# Fitting a nanobody to a Burkholderiaceae calcium-binding protein

The target is a calcium-binding protein from Burkholderiaceae, or possibly one domain of it.

Target sequence: MEEQLSLPFKACVRKTMASSPLPAGEQVSVTALAHGDLCRVGIFVWARWGERDVVAPLAQLVPVASNKPTRVVVADWHYWYDQNYAF

Starting nanobody: EVQLQASGGGLVQAGGSLRLSCAASGSIRSFAASAWYRQSPGKERELVAKSFNGTTYYADSVKGRFTISNDAAKNTVDLQMNSLKPEDTAVYYCNAFLIRDGGSRTTLSYVWGQGTQVTVSS

Here is the predicted structure of the unmutated complex.
Amino acid sequence: MEEQLSLPFKACVRKTMASSPLPAGEQVSVTALAHGDLCRVGIFVWARWGERDVVAPLAQLVPVASNKPTRVVVADWHYWYDQNYAF
Amino acid sequence: EVQLQASGGGLVQAGGSLRLSCAASGSIRSFAASAWYRQSPGKERELVAKSFNGTTYYADSVKGRFTISNDAAKNTVDLQMNSLKPEDTAVYYCNAFLIRDGGSRTTLSYVWGQGTQVTVSS
């Protein structure tokens, strides 16, 4: 069974994280996967935050008003990520 | 449309070794993250090993005996299982977060594979 992330999608920032400038509670639009260096841990995305584009970890973001496949993929990533460590 | 296929299971004597392979049967660019799980009859599915970006994690029950690795050229994730015990008997499943081309841009898929049976006799 395959669930595919649908881009773009709106998301809310669930917590602050050192790898991202986004504050908790902000709303962003996730526009693309970010290809970071190979030493970075996790999945990173480009997010539109107001007039800015920033890179943020997918684990920081909770989809809002998005389709079911997107919600499932992100929720499963949160579960997998949270089981392993906190940033 | 992508499917994962786990293979390499079978019957092996205790102390023996098996190598499982998980292959994508569709068009993908890479594995962003992958894992092997196993399930014995009447038990919940449990994590065996997972890998992303060169970092690996193992369940305590298999640490030192099992090794997860990627083969980017073949688009597979392998599980080398050594020093097998009867307690390792289970159906083994792989899953992954896959980087894919979604029309004009890259996207992320989450996929589960069909299982492969591993049976370890005493």

In the starting design, CDR3 runs along the target's N-terminal strand. Binder Leu108, Tyr110 and the adjoining framework residue Trp112 form backbone hydrogen bonds with target Leu5, Glu3 and Met1, while binder Arg100 forms a salt bridge with target Glu2. Nearby, binder Ala33, Lys50, Phe52 and Phe97 cover the target helix bearing Asp76, Trp77 and Trp80.

Every structure and binding outcome here comes from computation, not experiment. Residues are numbered sequentially along each chain, without an antibody scheme, and all mutations are in the binder.

1. Ser34Leu + Ser109Pro replaces one serine that grazes target Trp80 and another that hydrogen-bonds to target Glu2. The result is a large predicted loss against the starting design. No reliable pose emerges. Proline may distort the paired CDR3 strand, although its effect is not isolated.

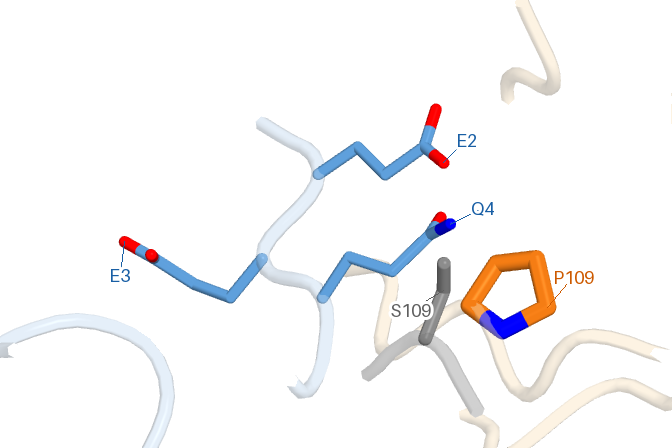
Ser109Pro beside target Glu2, Glu3 and Gln4, with the old side chain gray, the new one orange and target residues blue. Dashes in these pictures mark polar contacts in a single prediction; the text counts only contacts that most of the models share.

2. Phe52Met + Tyr57Asn removes two CDR2 rings, the first resting on target Trp80 and the second lacking a steady partner. A predicted gain makes this mutant the current lead. Met52 reaches target Trp77, Trp80 and Tyr81, while Asn57 only brushes target Asn84. Flexible methionine may fit the aromatic cluster better than a rigid ring.

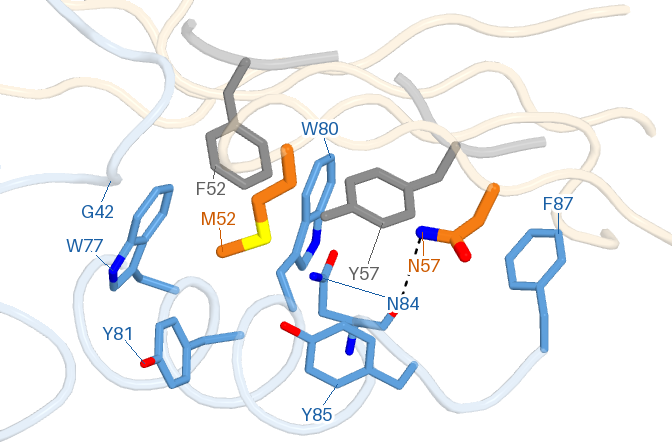
Phe52Met and Tyr57Asn with target Trp77, Trp80, Tyr81 and Asn84.

3. In Phe97Val + Leu108Pro, the original phenylalanine lies against target Asp76, Trp77 and Trp80, and the leucine against target Leu5, Ile43 and Val73. The predicted loss is large, and the binder cannot be placed with confidence. Valine offers less surface, and proline lacks the amide hydrogen used in strand pairing, so either could be responsible.

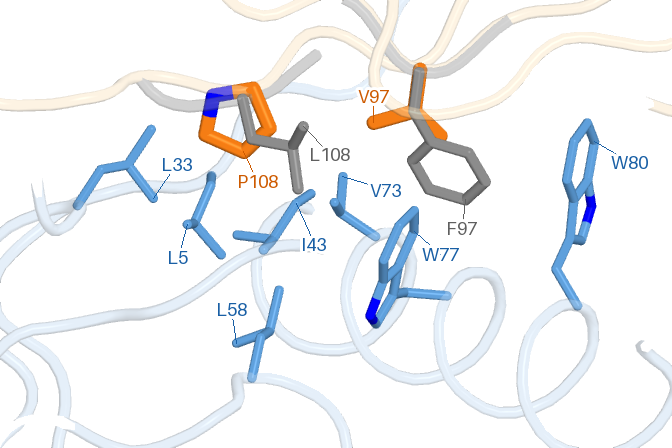
Leu108Pro and Phe97Val, laid onto the earlier pose, with target Leu5, Ile43, Val73 and Trp77.

4. Lys50Leu + Thr106Asn alters contacts with target Trp80 and Leu33, respectively. Predicted binding is essentially unchanged, and the current lead stays. Leu50 meets target Trp80, Asn84 and Phe87, while Asn106 skims target Leu7 and Leu33. A positive charge at position 50 thus seems dispensable here.

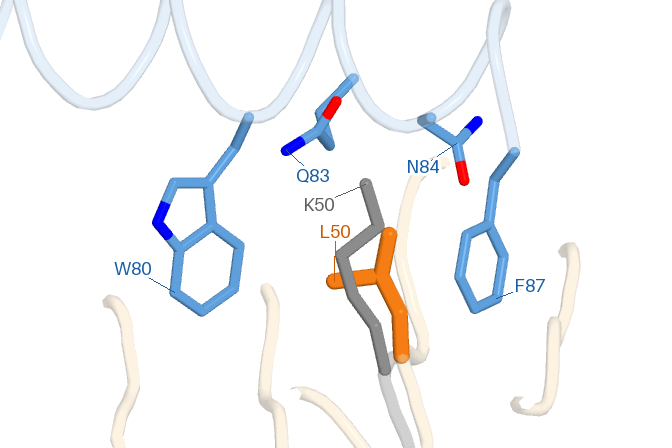
Lys50Leu with target Trp80, Asn84 and Phe87.

5. Lys50Asp + Val111Trp changes the lysine on target Trp80 and the valine on target Glu2. A large predicted loss follows, leaving no dependable pose. A short carboxylate may suit the tryptophan face poorly, or the bulky Trp111 may crowd the strand.

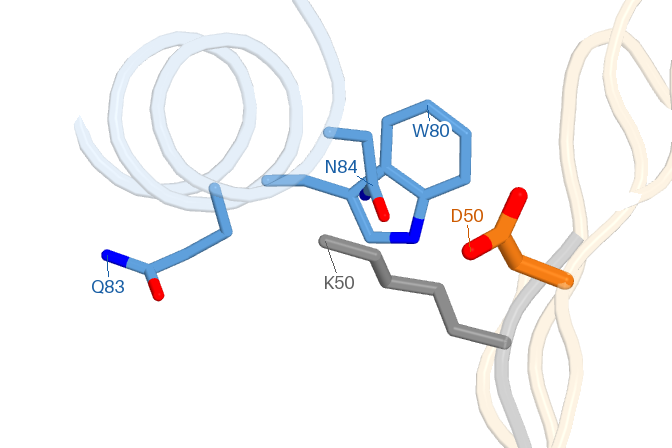
Lys50Asp with target Trp80, Gln83 and Asn84.

6. Gly54His + Phe97Tyr alters a glycine with no steady contact and the ring on target Asp76, Trp77 and Trp80. This mutant shows a predicted loss. His54 finds no partner, and Tyr97 hydrogen-bonds to the backbone of target Val73 and Trp77. However, binder Met52 leaves target Trp80, and binder Thr107 leaves target Gln4 and Leu5. Accommodating the hydroxyl may cost more than its bonds return.

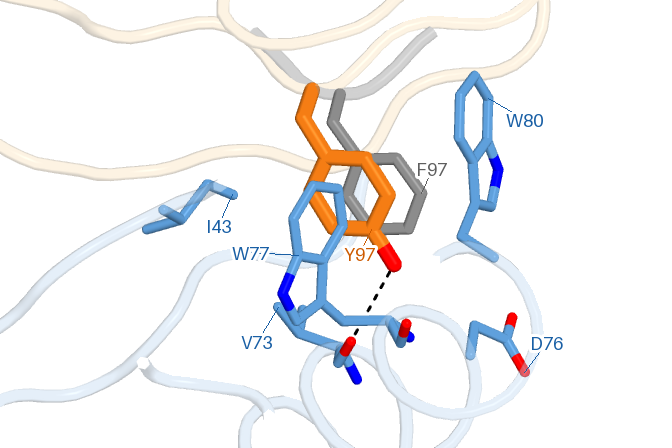
Phe97Tyr with target Ile43, Val73, Trp77 and Trp80.

7. Arg105Trp + Thr107Glu replaces an arginine on target Leu7 and a threonine that touches target Gln4 and bonds to the Leu5 backbone. The pair brings a large predicted loss. Trp105 has no stable contact, Glu107 trades the backbone bond for one to target Gln4, and binder Met52 loses target Trp80. The lost packing may be what matters.

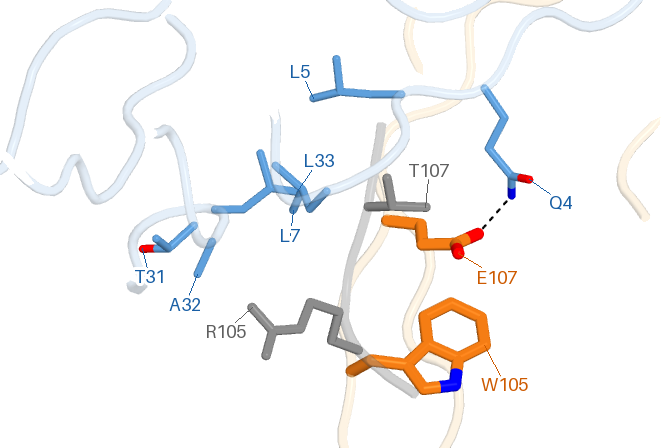
Thr107Glu and Arg105Trp with target Gln4, Leu5 and Leu7.

8. Phe31Tyr + Ala33Gly falls in CDR1, where Phe31 has no regular partner and Ala33 rests on target Trp80. The prediction hardly moves, and neither mutation is kept. Tyr31 remains unengaged and Gly33 still grazes the tryptophan, suggesting that the missing methyl contributes little here.

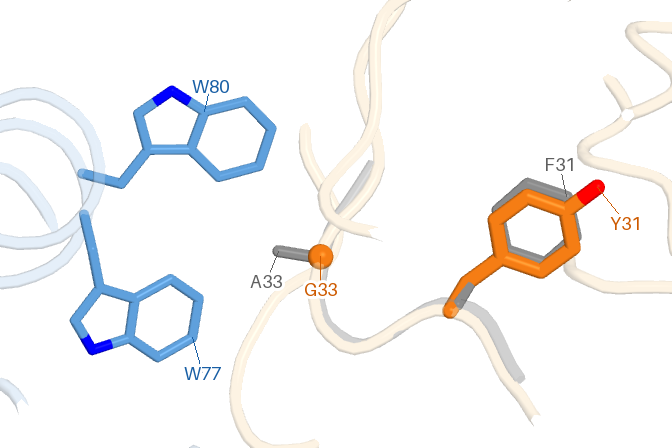
Ala33Gly and Phe31Tyr with target Trp77 and Trp80.

9. Asn53Asp + Ser109Arg changes an asparagine that touches target Val41 and bonds to the Gly42 backbone, plus the serine bonded to target Glu2. The outcome is a large predicted loss. Arg109 forms a salt bridge with target Glu2, but binder Arg100 loses its own, and Asp53 lacks the backbone bond. The two arginines may compete for one carboxylate.

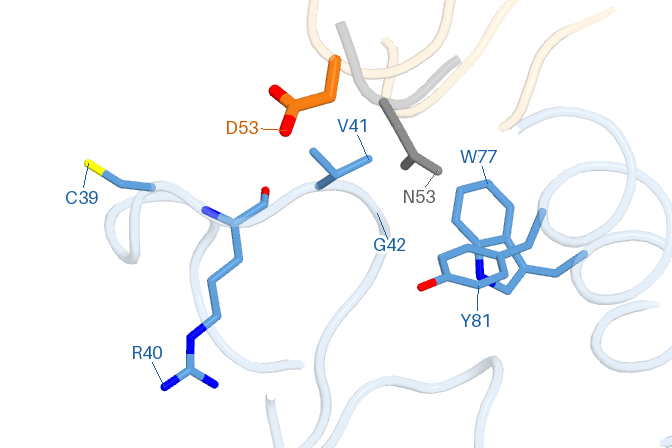
Asn53Asp with target Arg40, Val41 and Gly42.

10. Ser34Met + Asn53Leu revisits the serine skimming target Trp80 and the asparagine at target Val41 and Gly42. There is a predicted gain, and both mutations enter the current lead. Met34 remains marginal, whereas Leu53 settles against target Val41, Tyr81 and Tyr85. That hydrophobic packing is a plausible cause, though neither mutation is tested alone.

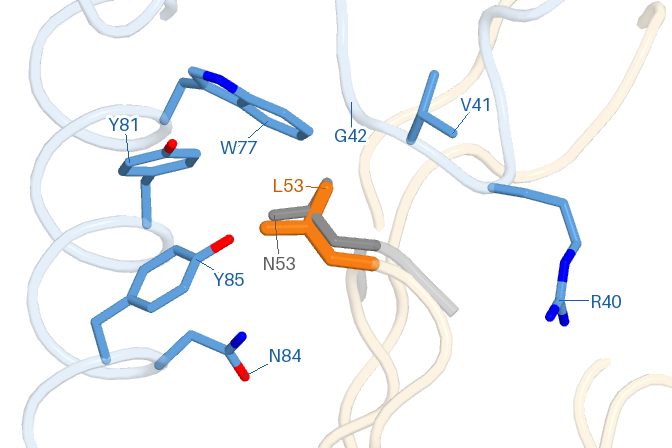
Asn53Leu with target Val41, Tyr81 and Tyr85.

11. Lys50Phe + Leu53Trp puts rings in place of the lysine on target Trp80 and the leucine on target Val41, Tyr81 and Tyr85. A predicted loss results. Phe50 meets target Asn84 and Phe87 instead, while Trp53 lies along the target's Leu38 to Ile43 segment and Trp77. The rings may be too large to preserve the earlier fit.

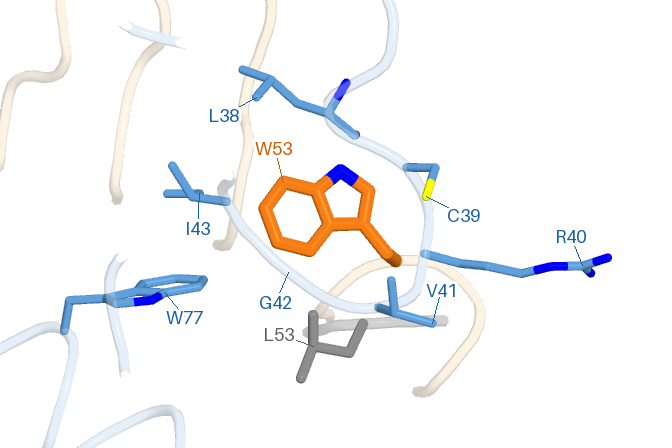
Leu53Trp with target Leu38 through Ile43 and Trp77.

12. Asn57Lys + Thr106Val changes an asparagine now on target Phe87 and a threonine lightly touching target Leu7 and Leu33. With no appreciable predicted change, the current lead stands. Lys57 bonds to the target Gln83 backbone, and Val106 keeps the same faint contacts. Both positions appear peripheral.

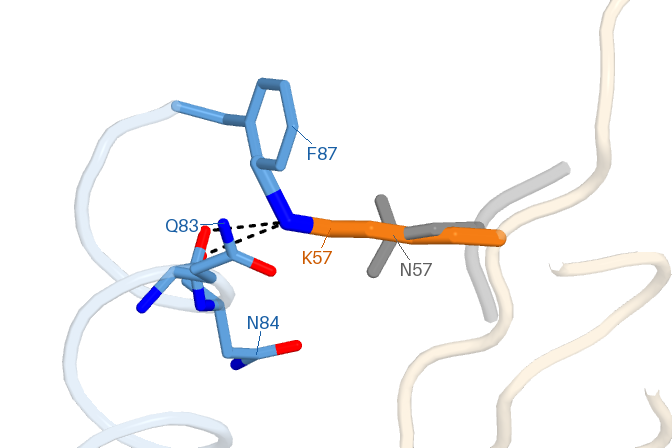
Asn57Lys with target Gln83, Asn84 and Phe87.

13. Thr107Glu + Tyr110Ser replaces the threonine at target Gln4 and Leu5 and the tyrosine lying on target Asp76 and Trp80. The mutant yields a predicted gain and becomes the current lead. Glu107 hydrogen-bonds to target Gln4. Ser110 retains the backbone pairing with target Glu3, touches target Val73 and bonds to target Asp76. Binder Ala33, Met34 and Tyr37 gain helix contacts, though some other contacts lapse. Since Glu107 also occurs in mutant 7, the small serine is the likelier contributor, perhaps letting the helix sit closer.

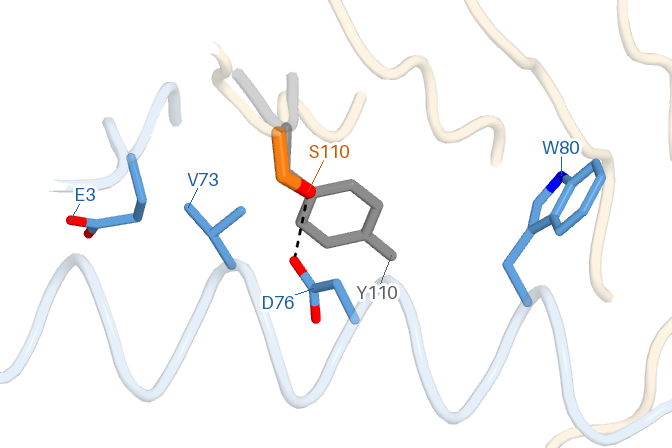
Tyr110Ser with target Glu3, Val73, Asp76 and Trp80.

14. Phe97Ile + Arg105Tyr alters the ring on target Asp76, Trp77 and Trp80 and an arginine just reaching target Leu7. The predicted loss is large. Ile97 no longer contacts target Trp80, Tyr105 has no steady partner, and the newly acquired helix contacts disappear. Isoleucine probably cannot fill the ring's space, although Tyr105 may share the blame.

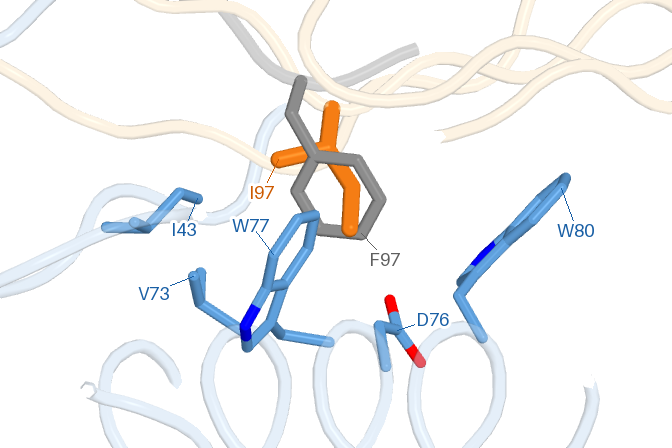
Phe97Ile with target Asp76, Trp77 and Trp80.

15. Asn57Asp + Thr106Ser changes an asparagine now brushing target Asn84 and a threonine that touches target Leu33 and bonds to target His35. Predicted binding stays about level, so the pair is not carried forward. Asp57 meets target Phe87 and Ser106 keeps target Leu33, again suggesting tolerant positions.

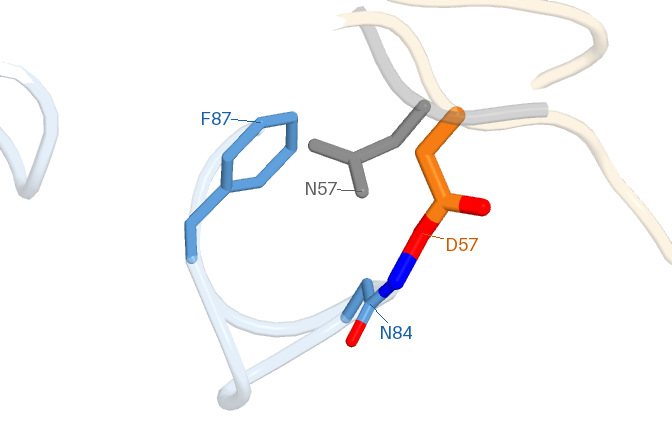
Asn57Asp with target Asn84 and Phe87.

16. Arg105Tyr + Leu108Phe replaces the arginine near target Leu7 and the leucine nestled among target Leu5, Leu33, Ile43 and Val73. This gives a large predicted loss. Phe108 additionally reaches target Leu58 and Trp77, but its CDR3 neighbors lose contacts with target His35 and Gln4, and Tyr105 is unengaged. The ring may overfill the pocket, or removing Arg105 may itself be costly.

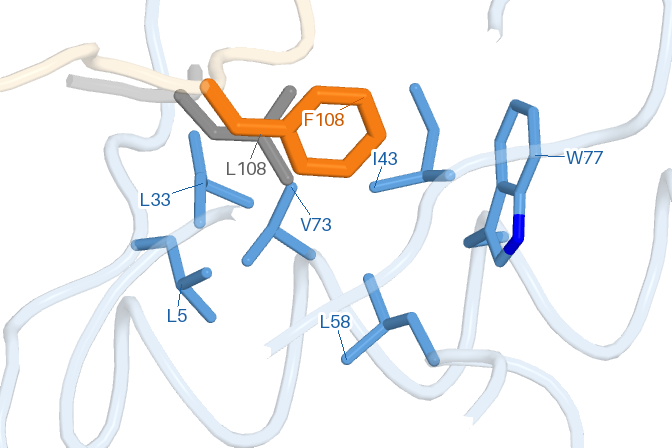
Leu108Phe with target Leu5, Leu33, Ile43, Leu58, Val73 and Trp77.

17. Met34Tyr + Val111Glu changes a methionine whose backbone bonds to target Trp80 and the valine against target Glu2. A large predicted loss accompanies a shift in pose. Tyr34 loses that bond, Glu111 sits close to target Glu2, and framework contacts with target Tyr79 are lost. Repulsion between the glutamates probably contributes.

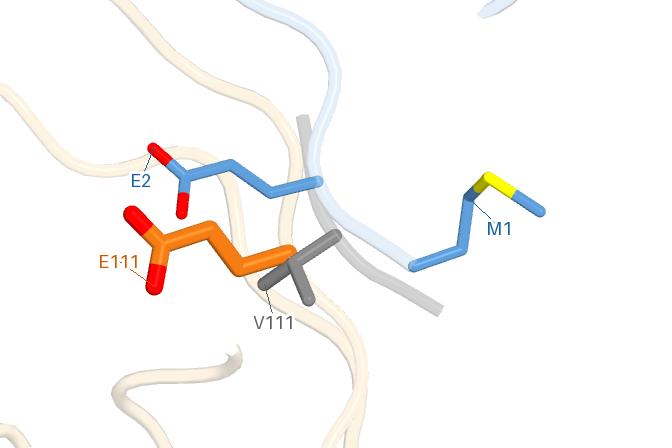
Val111Glu with target Met1 and Glu2.

18. Lys50Val + Ser110Val replaces a lysine now bonded to the backbone of target Trp80 and Tyr81 and the serine bonded to target Asp76. The mutant suffers a large predicted loss. Val50 touches target Trp80 and Phe87, and Val110 touches target Glu3 and Val73. Neither side chain can hydrogen-bond, which may explain the decline in this closely fitted design.

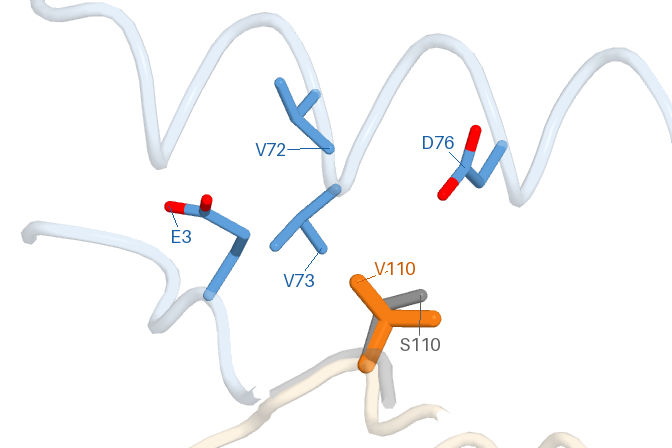
Ser110Val with target Glu3, Val73 and Asp76.

19. Asn57Tyr + Val111Lys alters the asparagine near target Asn84 and the valine on target Glu2. The result is a predicted loss. Tyr57 meets target Tyr85 and Lys111 forms a salt bridge with target Glu2, while binder Thr106 loses its packing against target His35. These contacts do not readily explain the outcome.

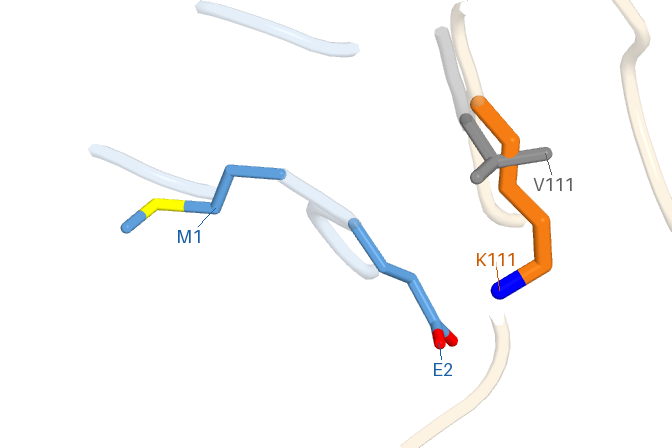
Val111Lys with target Met1 and Glu2.

The best design overall is mutant 13, a large predicted gain over the start, with a confidently modelled interface. It carries Ser34Met + Phe52Met + Asn53Leu + Tyr57Asn + Thr107Glu + Tyr110Ser.

Final sequence: EVQLQASGGGLVQAGGSLRLSCAASGSIRSFAAMAWYRQSPGKERELVAKSMLGTTNYADSVKGRFTISNDAAKNTVDLQMNSLKPEDTAVYYCNAFLIRDGGSRTELSSVWGQGTQVTVSS

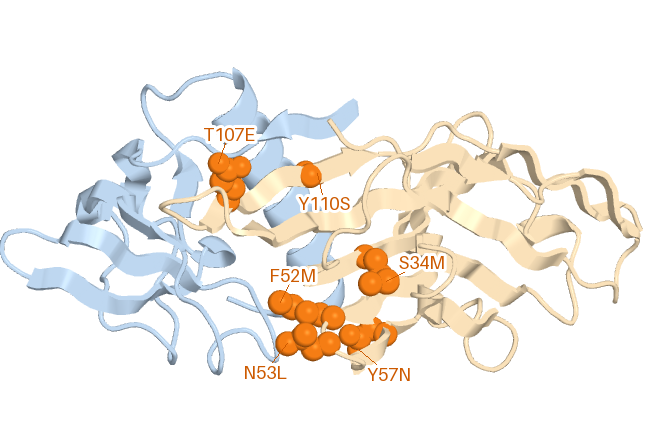
The final complex, with the target pale blue, the binder pale orange and side chains that differ from the start as orange spheres.

The predictions favor a binder that pairs with the target's N-terminal strand through the backbone of positions 108, 110 and 112. Along that stretch, they prefer leucine at 108 for the hydrophobic pocket, a small hydroxyl at 110 for target Asp76, and binder Arg100, Ser109 and Val111 around target Glu2. Against the target's Trp77 and Trp80 helix and its neighboring loop, they favor phenylalanine at 97, flexible or medium-sized hydrophobic residues at 52 and 53, and lysine at 50, where leucine is tolerated in an earlier lead. Binder positions 57 and 106 accept several substitutions.

They disfavor proline in the paired strand, aromatic residues at 105, extra bulk at 108, a second arginine beside target Glu2, and charge or bulk at 111. Because the mutations come in pairs, each of these preferences remains an inference, but added contacts repeatedly fail to bring a predicted gain when the existing fit is disturbed.